The target is a helix-turn-helix protein from Pelotomaculum.

Target sequence: MRPTALKLARIKAGLRQNEVSSATGIAITTLSRLENRKARPSLMVLQKLSKVLNTPLDQLAQDYPIKEAQ

Starting antibody Fv, numbered sequentially along each chain: VH: QVQLQQPGTELVNPGASLKMSCKTSGYTFTDYFLHWVKQTPGQGLEWIGAILPLGSYTSYSQKFKGKATLTTDTSSSTAYMQLSSLTSEDSAVYYCARWASYDGHYWGQGTSVTVSS VL: QIVLTQSPSSLAVSVGEKVTLSCKSSQSLSVGDTKYNNLAWYQQKSGRSPKLLLHWAFTRASGVPDRFTGSGSGTDFTLTISSVKAEDLAVYYCQQSQKNPRTFGGGTKLEIK

The two are predicted to dock like this:
Amino acid sequence: MRPTALKLARIKAGLRQNEVSSATGIAITTLSRLENRKARPSLMVLQKLSKVLNTPLDQLAQDYPIKEAQ
Amino acid sequence: QVQLQQPGTELVNPGASLKMSCKTSGYTFTDYFLHWVKQTPGQGLEWIGAILPLGSYTSYSQKFKGKATLTTDTSSSTAYMQLSSLTSEDSAVYYCARWASYDGHYWGQGTSVTVSS
Amino acid sequence: QIVLTQSPSSLAVSVGEKVTLSCKSSQSLSVGDTKYNNLAWYQQKSGRSPKLLLHWAFTRASGVPDRFTGSGSGTDFTLTISSVKAEDLAVYYCQQSQKNPRTFGGGTKLEIK
Repeated sequence: MRPTALKLARIKAGLRQNEVSSATGIAITTLSRLENRKARPSLMVLQKLSKVLNTPLDQLAQDYPIKEAQ
Repeated sequence: QVQLQQPGTELVNPGASLKMSCKTSGYTFTDYFLHWVKQTPGQGLEWIGAILPLGSYTSYSQKFKGKATLTTDTSSSTAYMQLSSLTSEDSAVYYCARWASYDGHYWGQGTSVTVSS
Repeated sequence: QIVLTQSPSSLAVSVGEKVTLSCKSSQSLSVGDTKYNNLAWYQQKSGRSPKLLLHWAFTRASGVPDRFTGSGSGTDFTLTISSVKAEDLAVYYCQQSQKNPRTFGGGTKLEIK
């Protein structure tokens, strides 16, 4: 299975999952599940990731149906 | 069975505004970005921008800021693009598209806009 | 923004011939040191909307025949049609998704002799 756009963006940024977790406040386990297609991101999670990874939000969103916040 | 339905043609006057529709079906409208693309013989395919209906998040190409405005109506699962201050350079075919690498790429049939002088 | 330059602008070939189409990017489309590149190929037949052929430079979309293959990385990409069929008459576009705004190449028109 191909890597998610989220995982690829993290690798391109040269960041480990714990560094993204620290920068965004997203739990490492949540980030791992998103990268492995085992969870759907909310818009708020995508906004945080887009900022930290300097990657367009719609590009990060390509691998998921997006869920409503909360 | 994802479908994006667009009106076939629009004839409009210079200086007017035009709001065109992209009616979606076959998927959960709020879950995916919709993209808009302009096609002309001289400039080919140009990305205008994208909208996520959930939260009305938009992203625009700099070239189209001030020209195009993207909106949605969740109750009818319809996306809209409004073009302002029309000129002959706005004559083109305009597509809406849903691009999801995991779930496929779907395009509308396109709306052919002619701005008469 | 990232400029994509396609060549040739047009060509005519006979059914059964091999065709190679070029797309060159002004900036790298590579994702780090992975094999993945943020480049897609589209086919557009006259009067129709574009149809995705390949994404990530080499991955065929569902239902696309295996005679369509993609190769290249970084800034230089190739679409190959191993044995052209009459139904392959179309304009072929590359598109990058590395950075917004997403951009398209100018297209290559493939004609059948």

Every structure and every effect on binding described here is a model's prediction, presumably a sensible guess, and none has been measured.

The first round changes light-chain Gly32 to Ser in CDR-L1, where the glycine only grazes Lys12 in a target helix. Predicted affinity is essentially unchanged, and the starting Fv remains the working design. The serine brushes the target's Ile11 and Lys12 without engaging either, so there seems to be room for a small side chain but little for it to do.

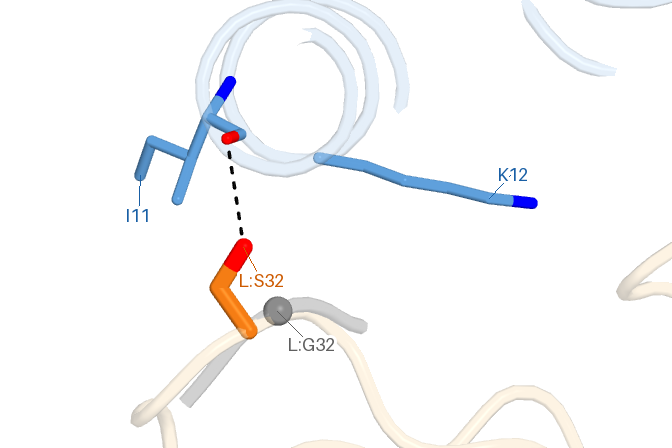
Light-chain Gly32 to Ser beside target Ile11 and Lys12, with the old residue in gray, the new one in orange and the target's residues in blue. Only one of the repeated predictions is pictured each time, with dashes for its possible hydrogen bonds; a bond that most other predictions lack is treated as absent in the text.

Next comes light-chain Arg102 to Asn in CDR-L3. The arginine forms a salt bridge with the target's Asp58. The variant underperforms in silico and is set aside. Asparagine hydrogen-bonds to target Gln59 instead, and light-chain Gln98 picks up contact with target Lys12, including a backbone hydrogen bond. These neutral interactions apparently cannot make up for leaving the aspartate without its positive partner.

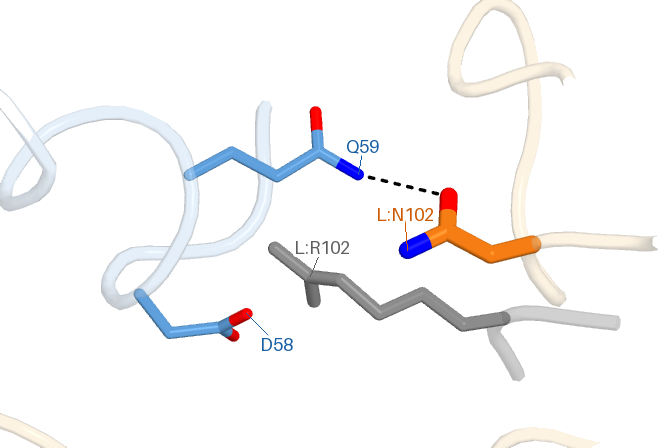
Light-chain Arg102 to Asn, with target Asp58 and Gln59.

In CDR-H2, heavy-chain Leu52 rests against the target's Leu43 and Ile66, and the third round changes it to Met. The two versions rank about equally, so leucine stays. Methionine reaches the same residues, which suggests that this greasy patch accepts either a branched or a flexible hydrophobic side chain.

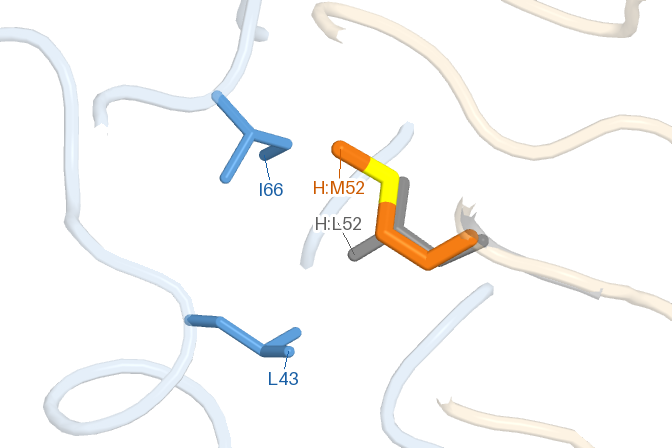
Heavy-chain Leu52 to Met, with target Leu43 and Ile66.

The fourth round takes heavy-chain His35 to Asn in CDR-H1, replacing a ring that lies against target Asp58. This is expected to reduce affinity, and histidine is retained. The asparagine makes no lasting contact with the target, and heavy-chain Tyr32 loses its hold on target Pro65. The smaller side chain probably falls short of the aspartate and leaves that part of the interface looser.

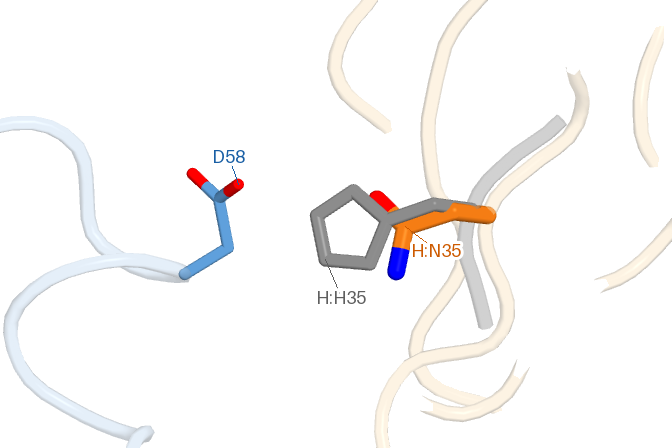
Heavy-chain His35 to Asn, with target Asp58.

Nearby, heavy-chain Phe33 sits among the target's Leu57, Asp58, Ala61 and Ile66. Round five changes it to Arg. Predicted affinity decreases sharply, and the change is dropped. The model cannot place this variant on the target with confidence, so there are no new contacts to interpret. The likely difficulty is that the site is mostly nonpolar despite the aspartate, and a flexible, charged side chain is a poor substitute for a hydrophobic ring there.

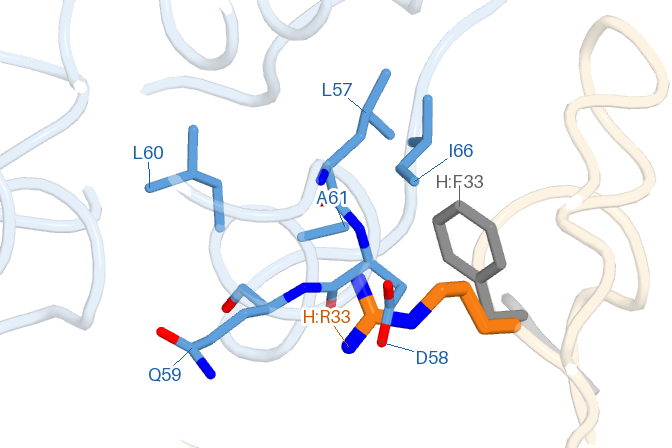
Heavy-chain Phe33 to Arg, laid onto the earlier design's pose, with target Leu57, Asp58, Gln59, Leu60, Ala61 and Ile66.

Round six changes light-chain Gln98 to Trp in CDR-L3. The glutamine has only glancing contact with target Lys12 and Gln59. The variant ranks higher and becomes the working design. Tryptophan settles against the target's Lys12, and its broad indole ring plausibly covers helix surface that the slimmer glutamine leaves open.

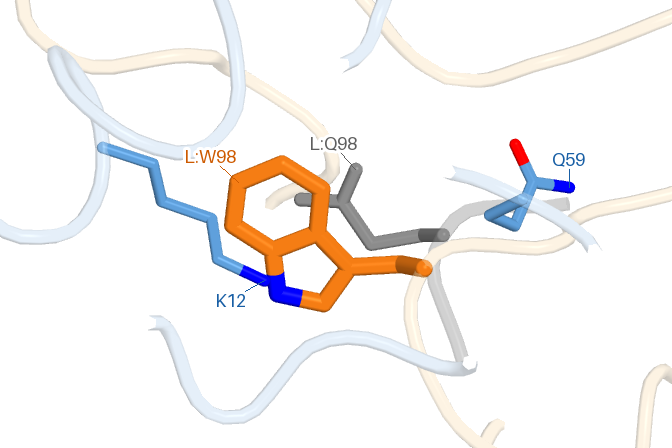
Light-chain Gln98 to Trp, with target Lys12 and Gln59.

With that tryptophan in place, the next change is heavy-chain Leu54 to Ala in CDR-H2. The leucine leans on Glu68, near the target's C-terminus. Predicted affinity hardly moves, and the working design keeps leucine. Alanine only skims target Leu43 and Glu68, so the larger side chain's contact with this charged tail seems to be worth little.

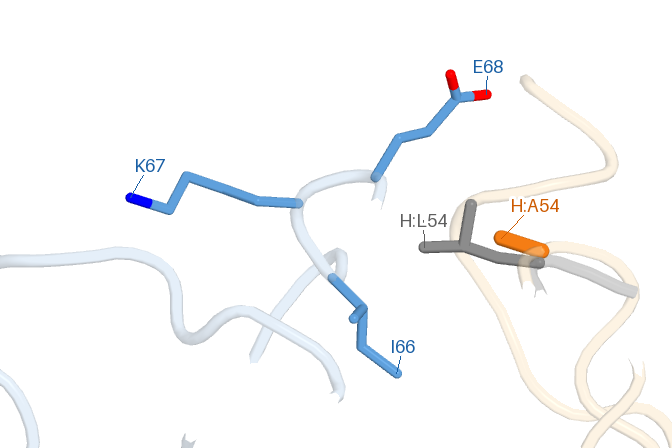
Heavy-chain Leu54 to Ala, with target Ile66, Lys67 and Glu68.

Light-chain Ser97 in CDR-L3 hydrogen-bonds to target Gln59 in the working design, and round eight changes it to Arg. The ranking stays about level, and the change is not carried forward. Arginine makes only faint contact with the target's Pro56 and Gln59, while light-chain Asn38 gains a hydrogen bond to that same glutamine. One polar partner may simply be standing in for another.

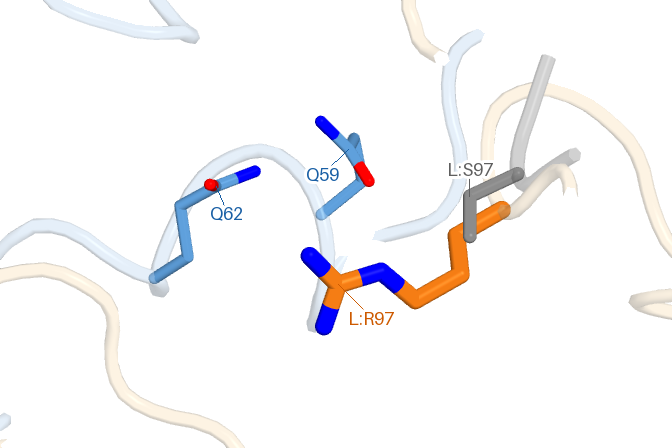
Light-chain Ser97 to Arg, with target Gln59 and Gln62.

Round nine changes heavy-chain Phe33 to Tyr, adding a hydroxyl to the ring that contacts target Leu57, Asp58, Ala61 and Ile66. The variant ranks far lower, so phenylalanine remains. Tyrosine still meets the target's Leu57, Asp58 and Ala61 but loses Ile66. Read alongside the arginine result, this suggests a snug, nonpolar site that does not welcome extra length or a polar tip, even on an aromatic ring.

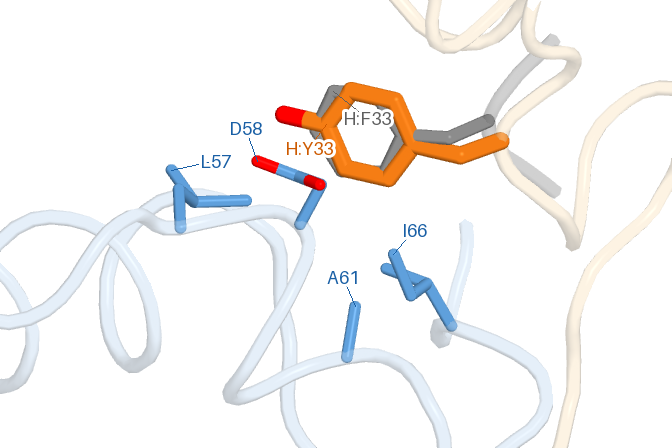
Heavy-chain Phe33 to Tyr, with target Leu57, Asp58, Ala61 and Ile66.

The tenth round changes heavy-chain Gly55 to Ile in CDR-H2, where the glycine just brushes target Leu43. This is expected to reduce affinity greatly, and it is discarded. Isoleucine does make hydrophobic contact with that leucine, but the salt bridge between heavy-chain Asp31 and target Arg40 disappears. The contacts alone do not establish why the penalty is so large. Glycine may permit a loop conformation that a bulky, β-branched residue cannot adopt.

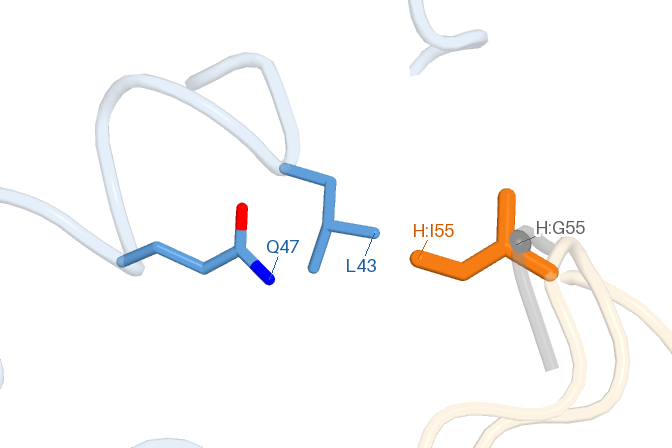
Heavy-chain Gly55 to Ile, with target Leu43 and Gln47.

In CDR-H3, heavy-chain Tyr102 now lies along the target's Gln62, Asp63, Tyr64 and Pro65. Round eleven changes it to Leu. Predicted affinity increases, and this variant takes over as the working design. Leucine keeps only the contact with target Asp63, and heavy-chain Ser101 loses its hydrogen bond to target Gln62, so the contacts do not explain the gain. Perhaps the smaller side chain fits more comfortably against this target loop.

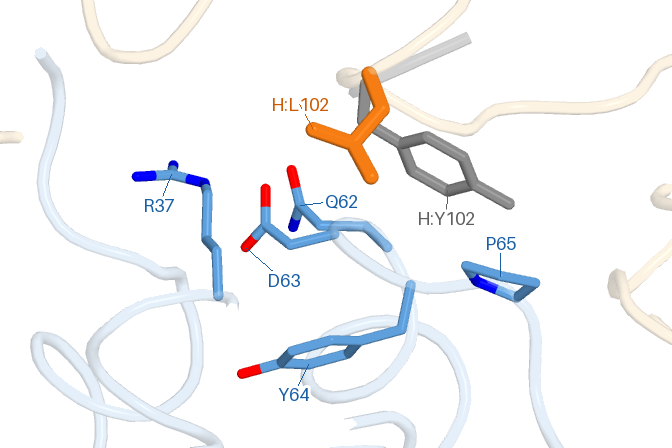
Heavy-chain Tyr102 to Leu, with target Arg37, Gln62, Asp63, Tyr64 and Pro65.

Round twelve changes heavy-chain Asp31 to Val in CDR-H1. The aspartate forms a salt bridge with target Arg40, touches Pro65 and makes a backbone-to-backbone hydrogen bond with Ile66. The variant performs about the same in silico, and aspartate stays. Valine gives up the salt bridge but keeps the backbone bond and lies against target Pro65, Ile66 and Glu68. Heavy-chain Thr30 gains a hydrogen bond to that glutamate, while heavy-chain Leu102 loses touch with target Asp63. The gains and losses seem to cancel. Since the salt bridge can be traded away here, its loss is unlikely to be the whole story behind the isoleucine result at heavy-chain position 55.

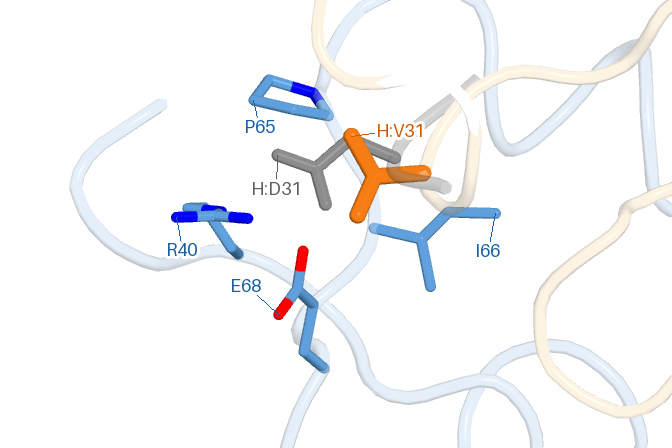
Heavy-chain Asp31 to Val, with target Arg40, Pro65, Ile66 and Glu68.

Round thirteen changes light-chain Arg102 to Lys, at the residue that pairs with target Asp58. The variant outperforms the working design in silico and replaces it. Lysine preserves the salt bridge, and the interface shifts around it. Heavy-chain Ser101 regains its hydrogen bond to target Gln62, and light-chain Thr34 and Tyr36 pick up target Leu8 and Arg2, respectively. Meanwhile heavy-chain Phe33 loses target Ala61, light-chain Val31 loses target Ile11, and light-chain Trp56 loses target Ala5. Given the asparagine result, positive charge appears to matter here, and lysine's more compact head may supply it while letting the chains seat better.

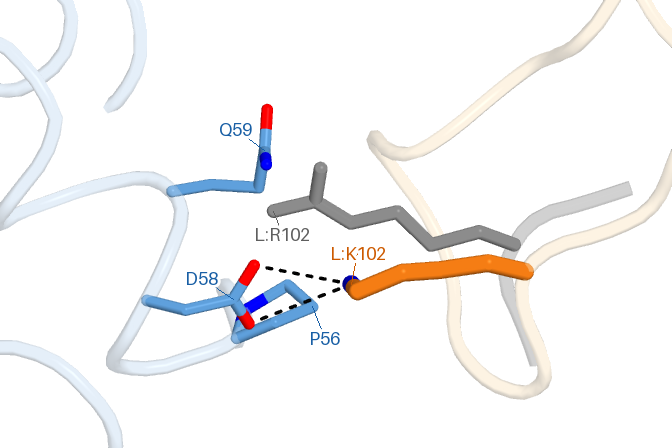
Light-chain Arg102 to Lys, with target Pro56, Asp58 and Gln59.

The next change is light-chain Trp98 to Phe. In the current model the tryptophan is nestled among the target's Ala5, Ala9, Thr55 and Gln59. Predicted affinity decreases steeply, so tryptophan is kept. Phenylalanine leaves those residues and rests on target Lys12. Heavy-chain Phe33 recovers target Ala61, but light-chain Thr34 loses target Leu8 and light-chain Asn38 loses its hydrogen bond to target Gln59. Both glutamine and phenylalanine fall short of tryptophan, so the site probably needs the full breadth of the indole.

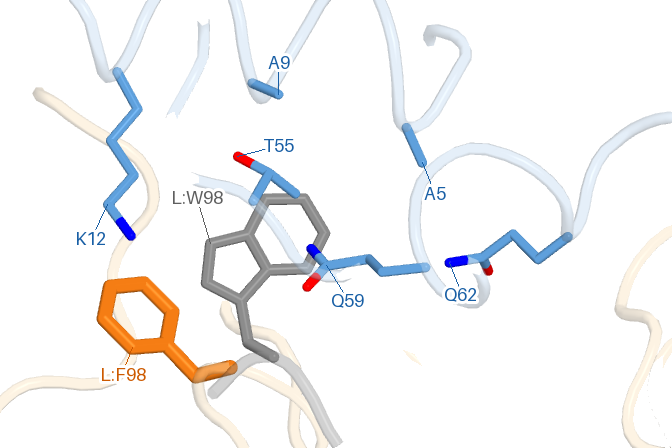
Light-chain Trp98 to Phe, with target Ala5, Ala9, Lys12, Thr55, Gln59 and Gln62.

Round fifteen changes light-chain Ser97 to Ala. By this stage the serine only grazes target Pro56 and Gln59. There is no appreciable change in rank, and the working design stands. Alanine makes the same faint contacts. With arginine also neutral here, this side chain appears to contribute little.

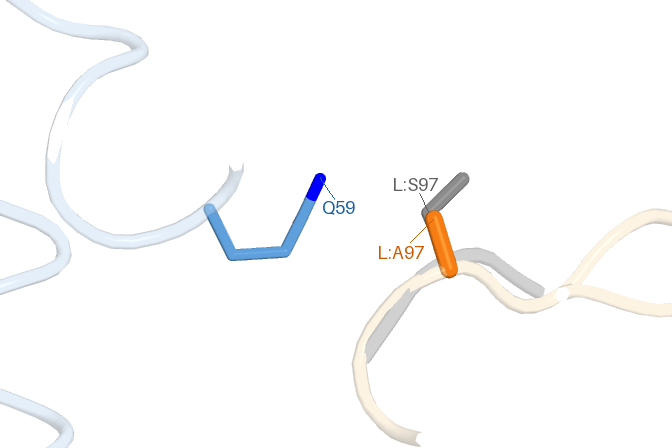
Light-chain Ser97 to Ala, with target Gln59.

The best design overall carries light-chain Gln98 to Trp, heavy-chain Tyr102 to Leu and light-chain Arg102 to Lys. It ranks far higher than the start, and its interface is predicted with confidence.

Final sequence: VH: QVQLQQPGTELVNPGASLKMSCKTSGYTFTDYFLHWVKQTPGQGLEWIGAILPLGSYTSYSQKFKGKATLTTDTSSSTAYMQLSSLTSEDSAVYYCARWASLDGHYWGQGTSVTVSS VL: QIVLTQSPSSLAVSVGEKVTLSCKSSQSLSVGDTKYNNLAWYQQKSGRSPKLLLHWAFTRASGVPDRFTGSGSGTDFTLTISSVKAEDLAVYYCQQSWKNPKTFGGGTKLEIK

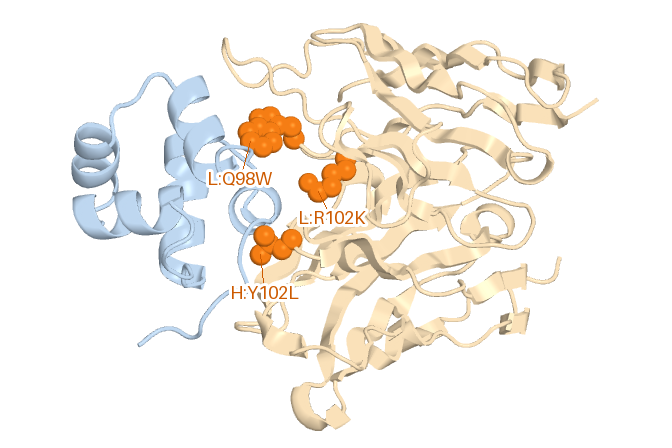
The whole final complex, with the target in pale blue, the binder in pale orange and the side chains that differ from the start as orange spheres.

The predictions favor a binder built around the target's stretch from Thr55 to Ile66, with the light chain also covering the N-terminal helix. Target Asp58 wants a positive partner at light-chain position 102, preferably lysine, and histidine beside it at heavy-chain position 35. The nonpolar patch at target Leu57 and Ile66 calls for phenylalanine at heavy-chain position 33, and the surface around target Ala5, Ala9, Thr55 and Gln59 for tryptophan at light-chain position 98. Leucine is preferred to tyrosine at heavy-chain position 102, next to target Asp63. Heavy-chain positions 31, 52 and 54 and light-chain positions 32 and 97 tolerate the changes tried, without predicted benefit. The predictions argue against a charged or hydroxyl-tipped side chain at heavy-chain position 33, a bulky branched residue in place of heavy-chain Gly55, a smaller ring at light-chain position 98, and asparagine in place of either the histidine or the positive residue facing target Asp58.